# Mutations in a minibinder designed against MutT

The target is the 8-oxo-dGTP pyrophosphatase MutT (NUDIX family) from Sphingomonas.

Target sequence: MGIHTPFCRFLYTLEVPRLGGKPAQAGALCWRRHEGRLEVLLVKAKSSGRWVLPAGWALRGRPLAATAEREAWEEAGVSGTVANTVLTVVPKRKRYRLAGEIEWQMAVFPLRVESVAEDYPEADERQRGWFAPEEAAKLVHPSSLGPVLRDIAAGR

Starting minibinder: MTNLEVAKVLLKLFEGDDTPAGQEVKEQLRAMIEKVENGEDSVVPKASMKHLIFIMRQFPDNERAQRGAEIIESKFYDPERVEKLAKEVLQ

All structures and binding outcomes described here are computed predictions, and none comes from an experiment.

## 1. p.Pro20His + p.Phe54Ile + p.Tyr77Asp

This mutant is predicted to bind less well than the starting design, which remains the running best. In binder helix 3, Phe54 rests against the target's Trp57, Tyr96, Ile102 and Trp104, whereas the smaller isoleucine reaches only the tryptophans. In helix 4, Asp77 trades tyrosine's contact with target Leu59 and hydrogen bond to target Arg70 for a salt bridge to that arginine, but lies near the target's acidic Glu74. His20, like the proline, only grazes the target. Poorer packing and charge repulsion are both plausible causes, and this mutant cannot separate them.

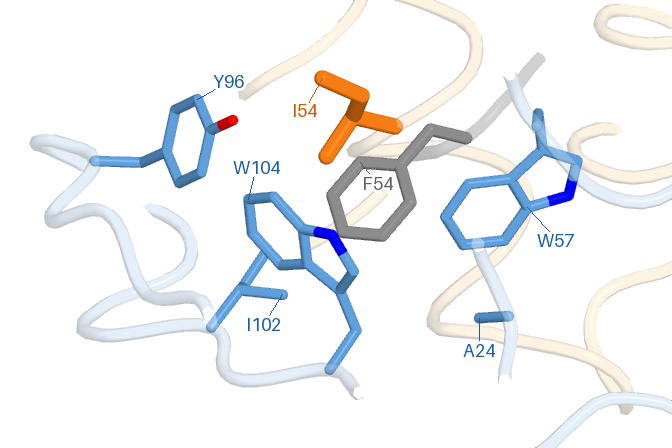
The p.Phe54Ile site with target Ala24, Trp57, Tyr96, Ile102 and Trp104, showing the old side chain in gray, the new one in orange and target residues in blue. The close-ups each come from a single predicted structure, whose polar contacts are dashed; the text goes by what most predictions agree on, which may be fewer bonds.

## 2. p.Glu73Asp

Shortening this helix 4 side chain is predicted to be harmful. Glu73 lies against target Leu59, which aspartate scarcely reaches. The binder also shifts, losing the contact of its Phe54 with target Ile102 and the hydrogen bond from its Tyr77 to target Arg70. Since the charge is unchanged, reach seems to be what matters.

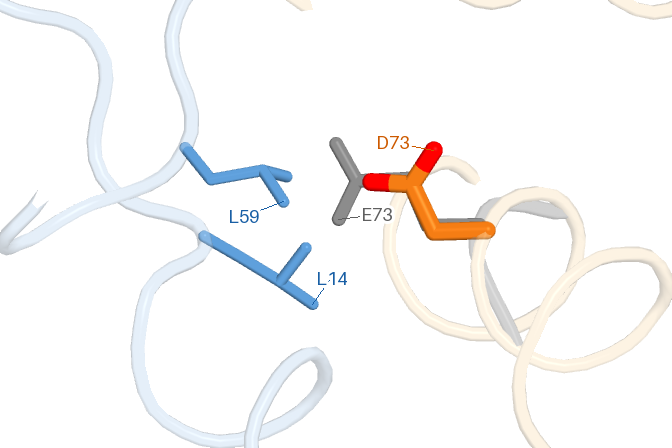
The p.Glu73Asp site with target Leu14 and Leu59, the old binder laid onto the new pose.

## 3. p.Glu27Lys

By the model, this mutant is far less likely to bind. Glu27, in binder helix 2, forms a salt bridge with target Arg97 and leans on target Leu98. With lysine there, the binder cannot be placed reliably. The likely reason is that an attraction to the arginine becomes a repulsion.

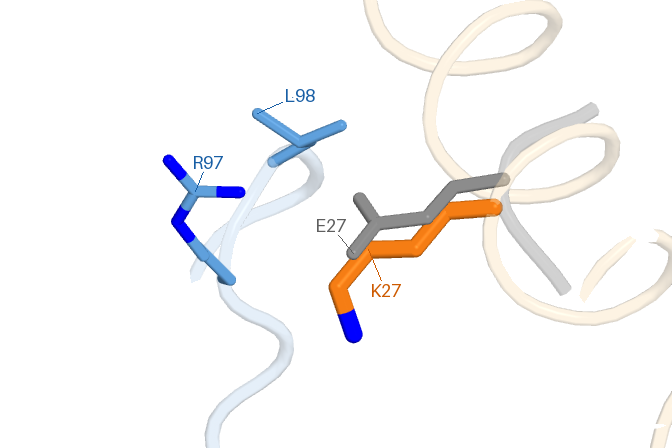
The p.Glu27Lys site with target Arg97 and Leu98.

## 4. p.Glu24Asp

The mutation is predicted to impair binding. Glu24, also in helix 2, nestles against the target's Tyr96, Leu98 and Ala99 and hydrogen-bonds to the backbone of target Arg97, Leu98 and Ala99. The aspartate mutant yields no dependable complex. Backbone groups offer little freedom to meet a shorter side chain, so a carboxylate drawn back by one methylene probably falls short of this loop.

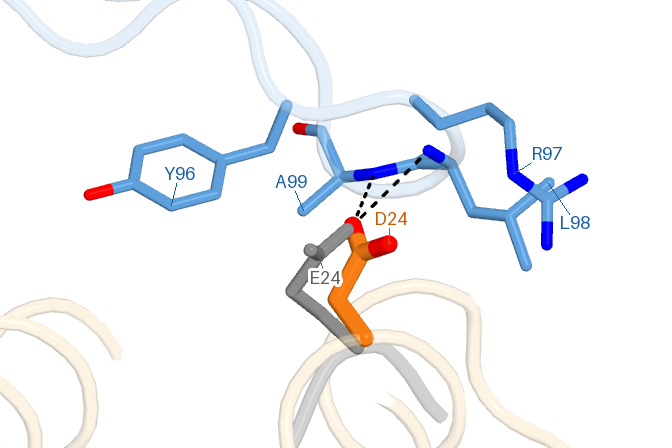
The p.Glu24Asp site with target Tyr96, Arg97, Leu98 and Ala99.

## 5. p.Glu24Asn

Asparagine at the same position is predicted to be very harmful, and the binder's placement is again uncertain. It is as short as aspartate and also lacks the charge that makes a carboxylate a strong acceptor for backbone NH groups. Together, the two mutants suggest that the target loop needs both the length and the charge of glutamate.

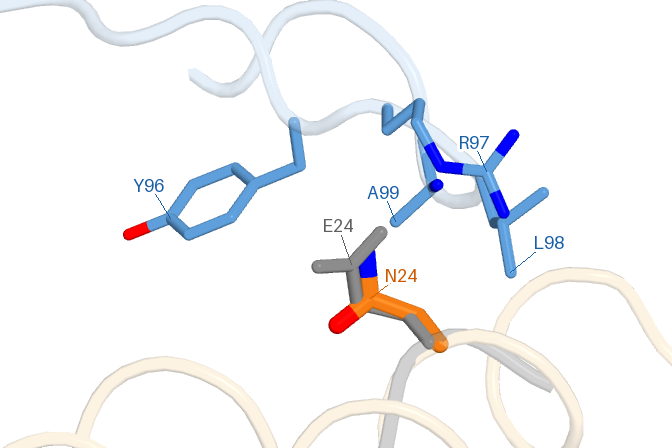
The p.Glu24Asn site with target Tyr96, Arg97, Leu98 and Ala99, the mutant laid onto the earlier design's pose.

## 6. p.Glu27Ser + p.Phe54Leu + p.Glu73Asp

The model makes this combination less likely to bind than the running best. Ser27 gives up the salt bridge and only brushes target Arg97 and Leu98. Leu54 keeps the target's Trp57, Ile102 and Trp104 but loses Tyr96, and Asp73 again draws back from target Leu59. Every mutation thins a contact, and p.Glu73Asp is already unfavorable alone, so the share of the other two is unclear.

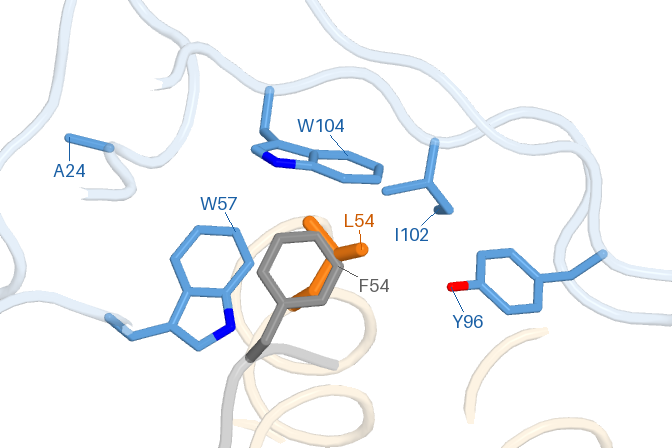
The p.Phe54Leu site with target Ala24, Trp57, Tyr96, Ile102 and Trp104.

## 7. p.Phe59Lys

Predicted binding is impaired. The binder's Phe59, in the loop after helix 3, covers target Ala99 and Ile102, while lysine finds no lasting partner. These nonpolar side chains offer nothing to a charged amine, and the loss probably reflects leaving them uncovered.

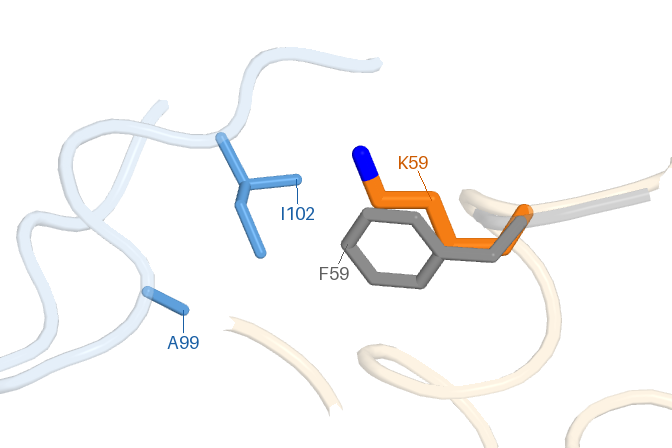
The p.Phe59Lys site with target Ala99 and Ile102.

## 8. p.Glu27Arg

This charge reversal is predicted to be harmful. Arginine still lies along target Arg97 and Leu98, but puts a positive charge where glutamate makes a salt bridge. Binder Phe54 also loses touch with target Tyr96. As with lysine, the result suggests that a long side chain cannot make up for the wrong charge.

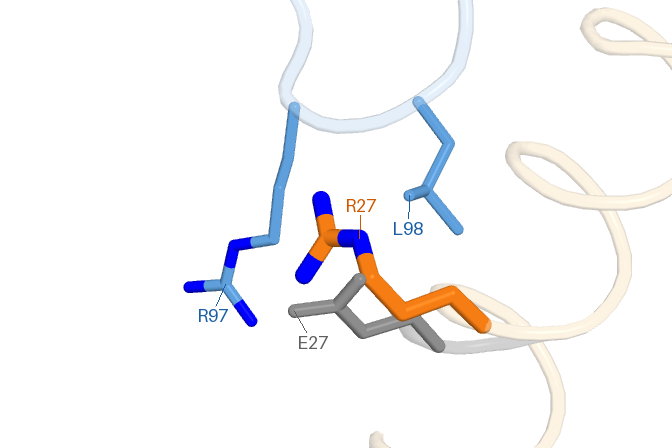
The p.Glu27Arg site with target Arg97 and Leu98.

## 9. p.Lys50Leu + p.Phe54Ile + p.Glu70Lys

This mutant is less likely to bind, by the model, which finds no trustworthy arrangement for it. Lys50, in binder helix 3, forms salt bridges with the target's Glu71, Glu74 and Glu122, and leucine cannot replace them. The mutant also loses the aromatic ring at binder position 54 and reverses the charge of binder Glu70, at the fringe of target Arg60. Leaving the acidic cluster unpaired is a plausible cause, though it is not tested alone.

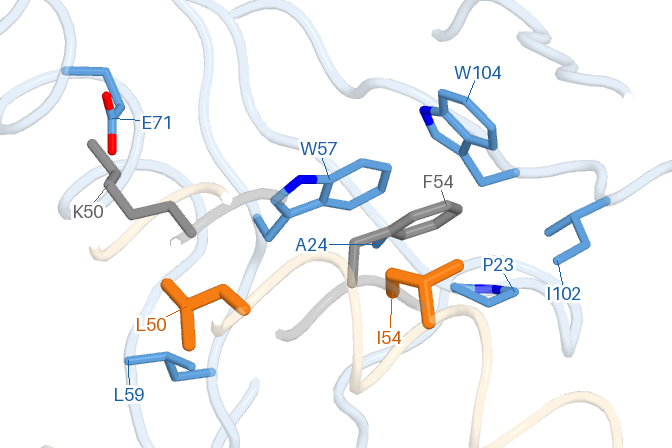
The p.Phe54Ile and p.Lys50Leu sites with target Pro23, Ala24, Trp57, Leu59, Glu71, Ile102 and Trp104.

## 10. p.Tyr77Gln

This mutation is predicted to improve binding, and the mutant becomes the running best. Where tyrosine engages target Leu59 and Arg70, glutamine lies against target Arg62 and hydrogen-bonds to it. The binder settles differently: its Lys50 gains contact with target Trp57 and Leu59, and its Glu73 moves from target Leu59 to Arg60. In exchange, binder Phe54 loses target Tyr96 and binder Phe59 loses target Ile102.

A slimmer, neutral amide may let helix 4 fit this arginine-bearing loop without bringing in the negative charge of the earlier aspartate. The benefit could owe as much to the repositioning as to the new hydrogen bond.

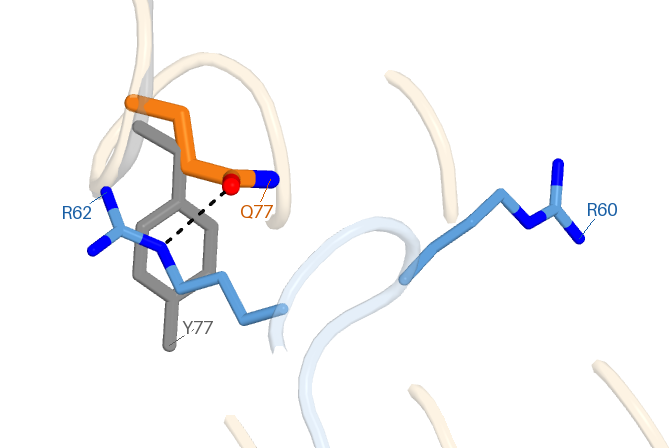
The p.Tyr77Gln site with target Arg60 and Arg62, the old binder laid onto the new pose.

## 11. p.Phe54Leu

Added alone to the running best, which now carries Gln77, this mutation is predicted to impair binding. Leucine retains the target's Trp57, Ile102 and Trp104 but misses Ala24, which phenylalanine reaches in this pose. Small gains elsewhere come with the loss of the salt bridge between binder Glu73 and target Arg60. With these neighbors, the larger ring appears to fill the site better.

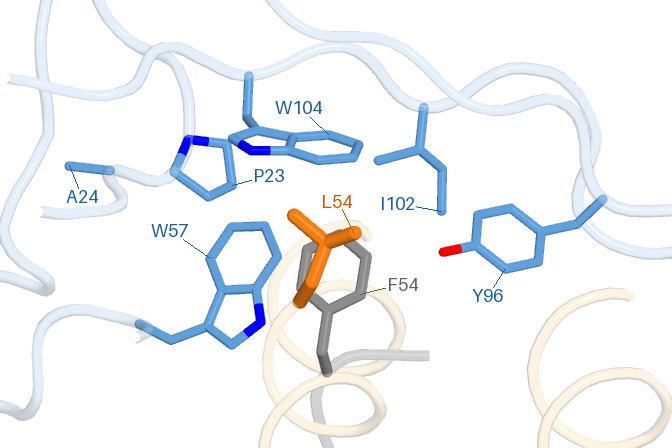
The p.Phe54Leu site with target Pro23, Ala24, Trp57, Tyr96, Ile102 and Trp104.

## 12. p.Asp61Lys

The swap is predicted to be harmless but brings no clear gain, so it is not kept. Neither side chain at this binder loop position holds a contact with the target, which probably explains why reversing the charge matters so little. Binder Gln77 picks up a hydrogen bond to the backbone of target Arg60 without changing the outcome.

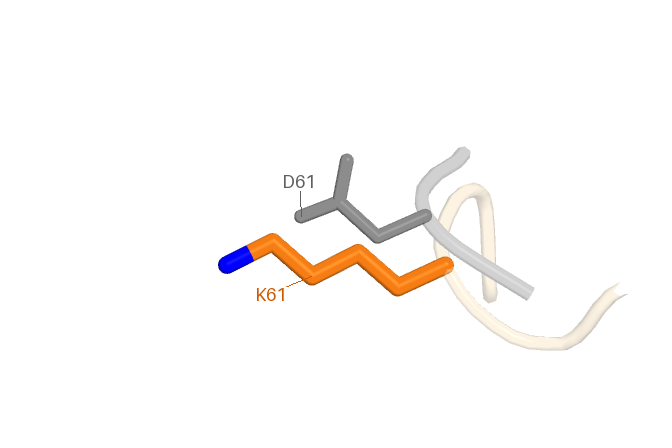
The p.Asp61Lys site, with no target residue near enough to be drawn.

## 13. p.Glu24Phe + p.Phe54Ala + p.Ile55Val

These mutations are predicted to impair binding severely, and no credible complex emerges. Phenylalanine at position 24 cannot make glutamate's hydrogen bonds to the target backbone. Ala54 removes most of the side chain facing target Trp57 and Trp104, and Val55 shortens the one resting on target Tyr96. The earlier mutants suggest that losing Glu24 could be enough, but the contributions here are not separated.

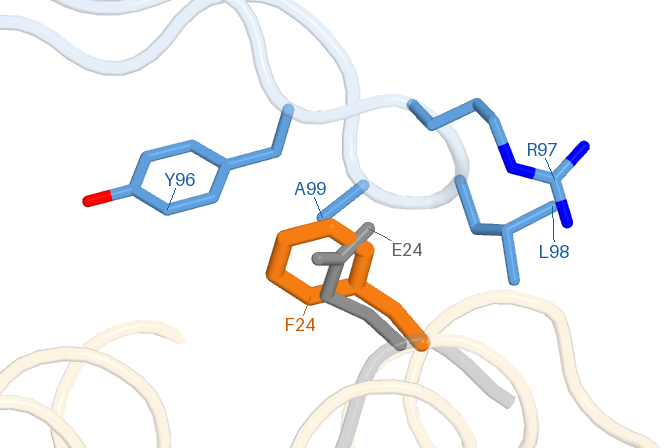
The p.Glu24Phe site with target Tyr96, Arg97, Leu98 and Ala99, the mutant laid onto the earlier design's pose.

## 14. p.Phe54Leu + p.Arg57Val + p.Asp61Lys

By the model, this mutant is more likely to bind, and all three mutations join Gln77 in the running best. The binder's Arg57, in helix 3, sits close to the like charge of target Arg60. Valine removes that repulsion and lies against target Trp57. Leu54 contacts target Trp57 and Trp104, letting go of Ala24 and Ile102, while Lys61 just reaches target Glu15.

The binder moves as well. Its Lys46 and Ala47 gain hydrogen bonds involving the backbone with target Glu125, while its Lys50 and His51 leave target Trp57.

Because p.Phe54Leu alone is predicted to be harmful and p.Asp61Lys neutral, p.Arg57Val is the natural suspect for the gain. It is never tested alone, however, and the three may work together, with leucine suiting the new pose better than the old.

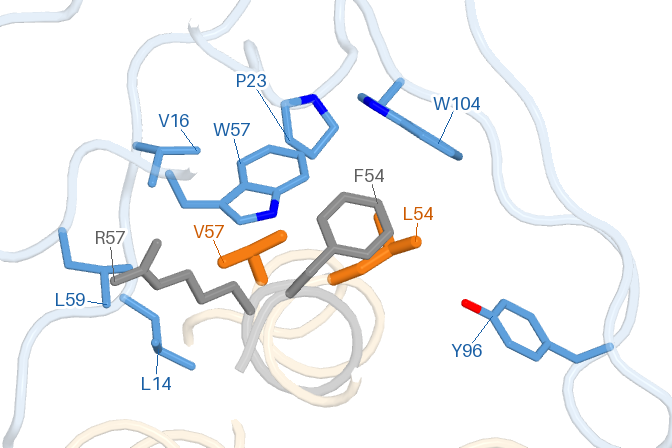
The p.Phe54Leu and p.Arg57Val sites with target Leu14, Val16, Pro23, Trp57, Leu59, Tyr96 and Trp104, the old binder laid onto the new pose.

## 15. p.Gln23Lys

Lysine here is predicted to be very harmful, and the mutation is not kept. Gln23, in binder helix 2, rests against target Leu98, and the mutant has no well-defined position on the target. That modest contact does not explain so large an effect, although a positive charge may be unwelcome beside the loop bearing target Arg97.

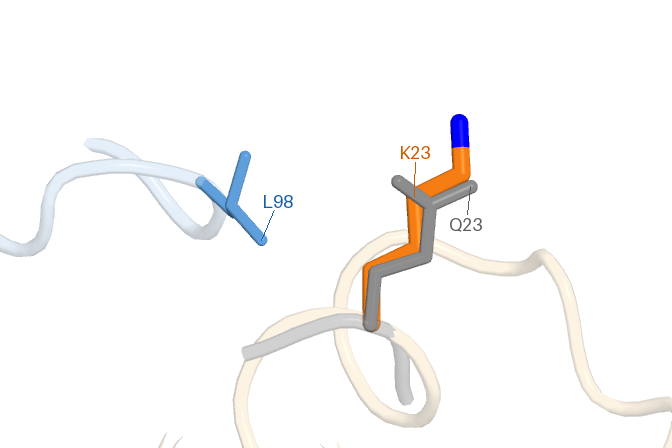
The p.Gln23Lys site with target Leu98, the mutant laid onto the earlier design's pose.

## The resulting design

The best design overall is mutant 14, which differs from the start by p.Phe54Leu + p.Arg57Val + p.Asp61Lys + p.Tyr77Gln. It is predicted to bind far better than the starting design, and its interface is modelled with confidence.

Final sequence: MTNLEVAKVLLKLFEGDDTPAGQEVKEQLRAMIEKVENGEDSVVPKASMKHLILIMVQFPKNERAQRGAEIIESKFQDPERVEKLAKEVLQ

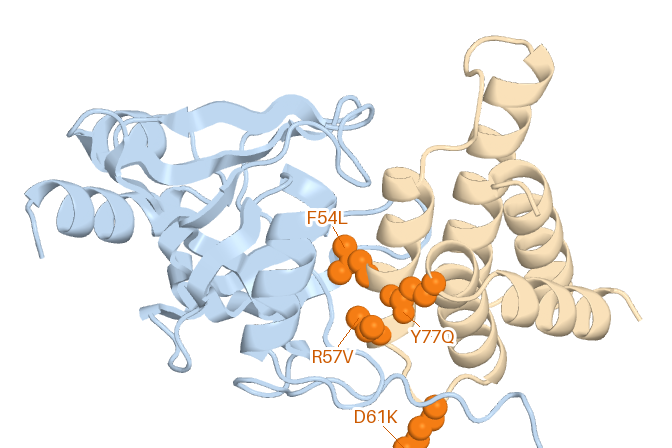
The whole final complex, with the target in pale blue, the binder in pale orange and the side chains that differ from the start as orange spheres.

## What this target wants from a binder

At the target loop from Tyr96 to Ala99, the predictions favor leaving binder helix 2 intact: glutamate at 24 to reach the backbone, glutamate at 27 to pair with target Arg97, and glutamine at 23 against target Leu98. Shorter side chains at 24 and positive charges at 23 or 27 are best avoided.

Along helix 3, the favored design meets the target's acidic cluster with lysines. Binder Lys50 pairs with target Glu71, Glu74, Glu75 and Glu122, and binder Lys46 with Glu74. Nonpolar side chains at binder positions 53, 54, 55 and 57 cover the target's Trp57, Leu59, Tyr96, Ile102 and Trp104, with binder His51 hydrogen-bonding to Tyr96. Leucine at 54 is favored only in company with Val57 and Lys61, and otherwise phenylalanine fares better. In the following loop, position 59 prefers phenylalanine to lysine, while 61 tolerates either charge.

In helix 4, the predictions favor acids that reach the target's arginines. Binder Glu70 pairs with target Arg60, and binder Glu73, which should not be shortened, pairs with Arg60 and Arg62. Both also lie against target Tyr12. Glutamine is preferred to tyrosine at binder position 77, although it holds no steady contact in the final pose and may act mainly by letting the binder settle differently.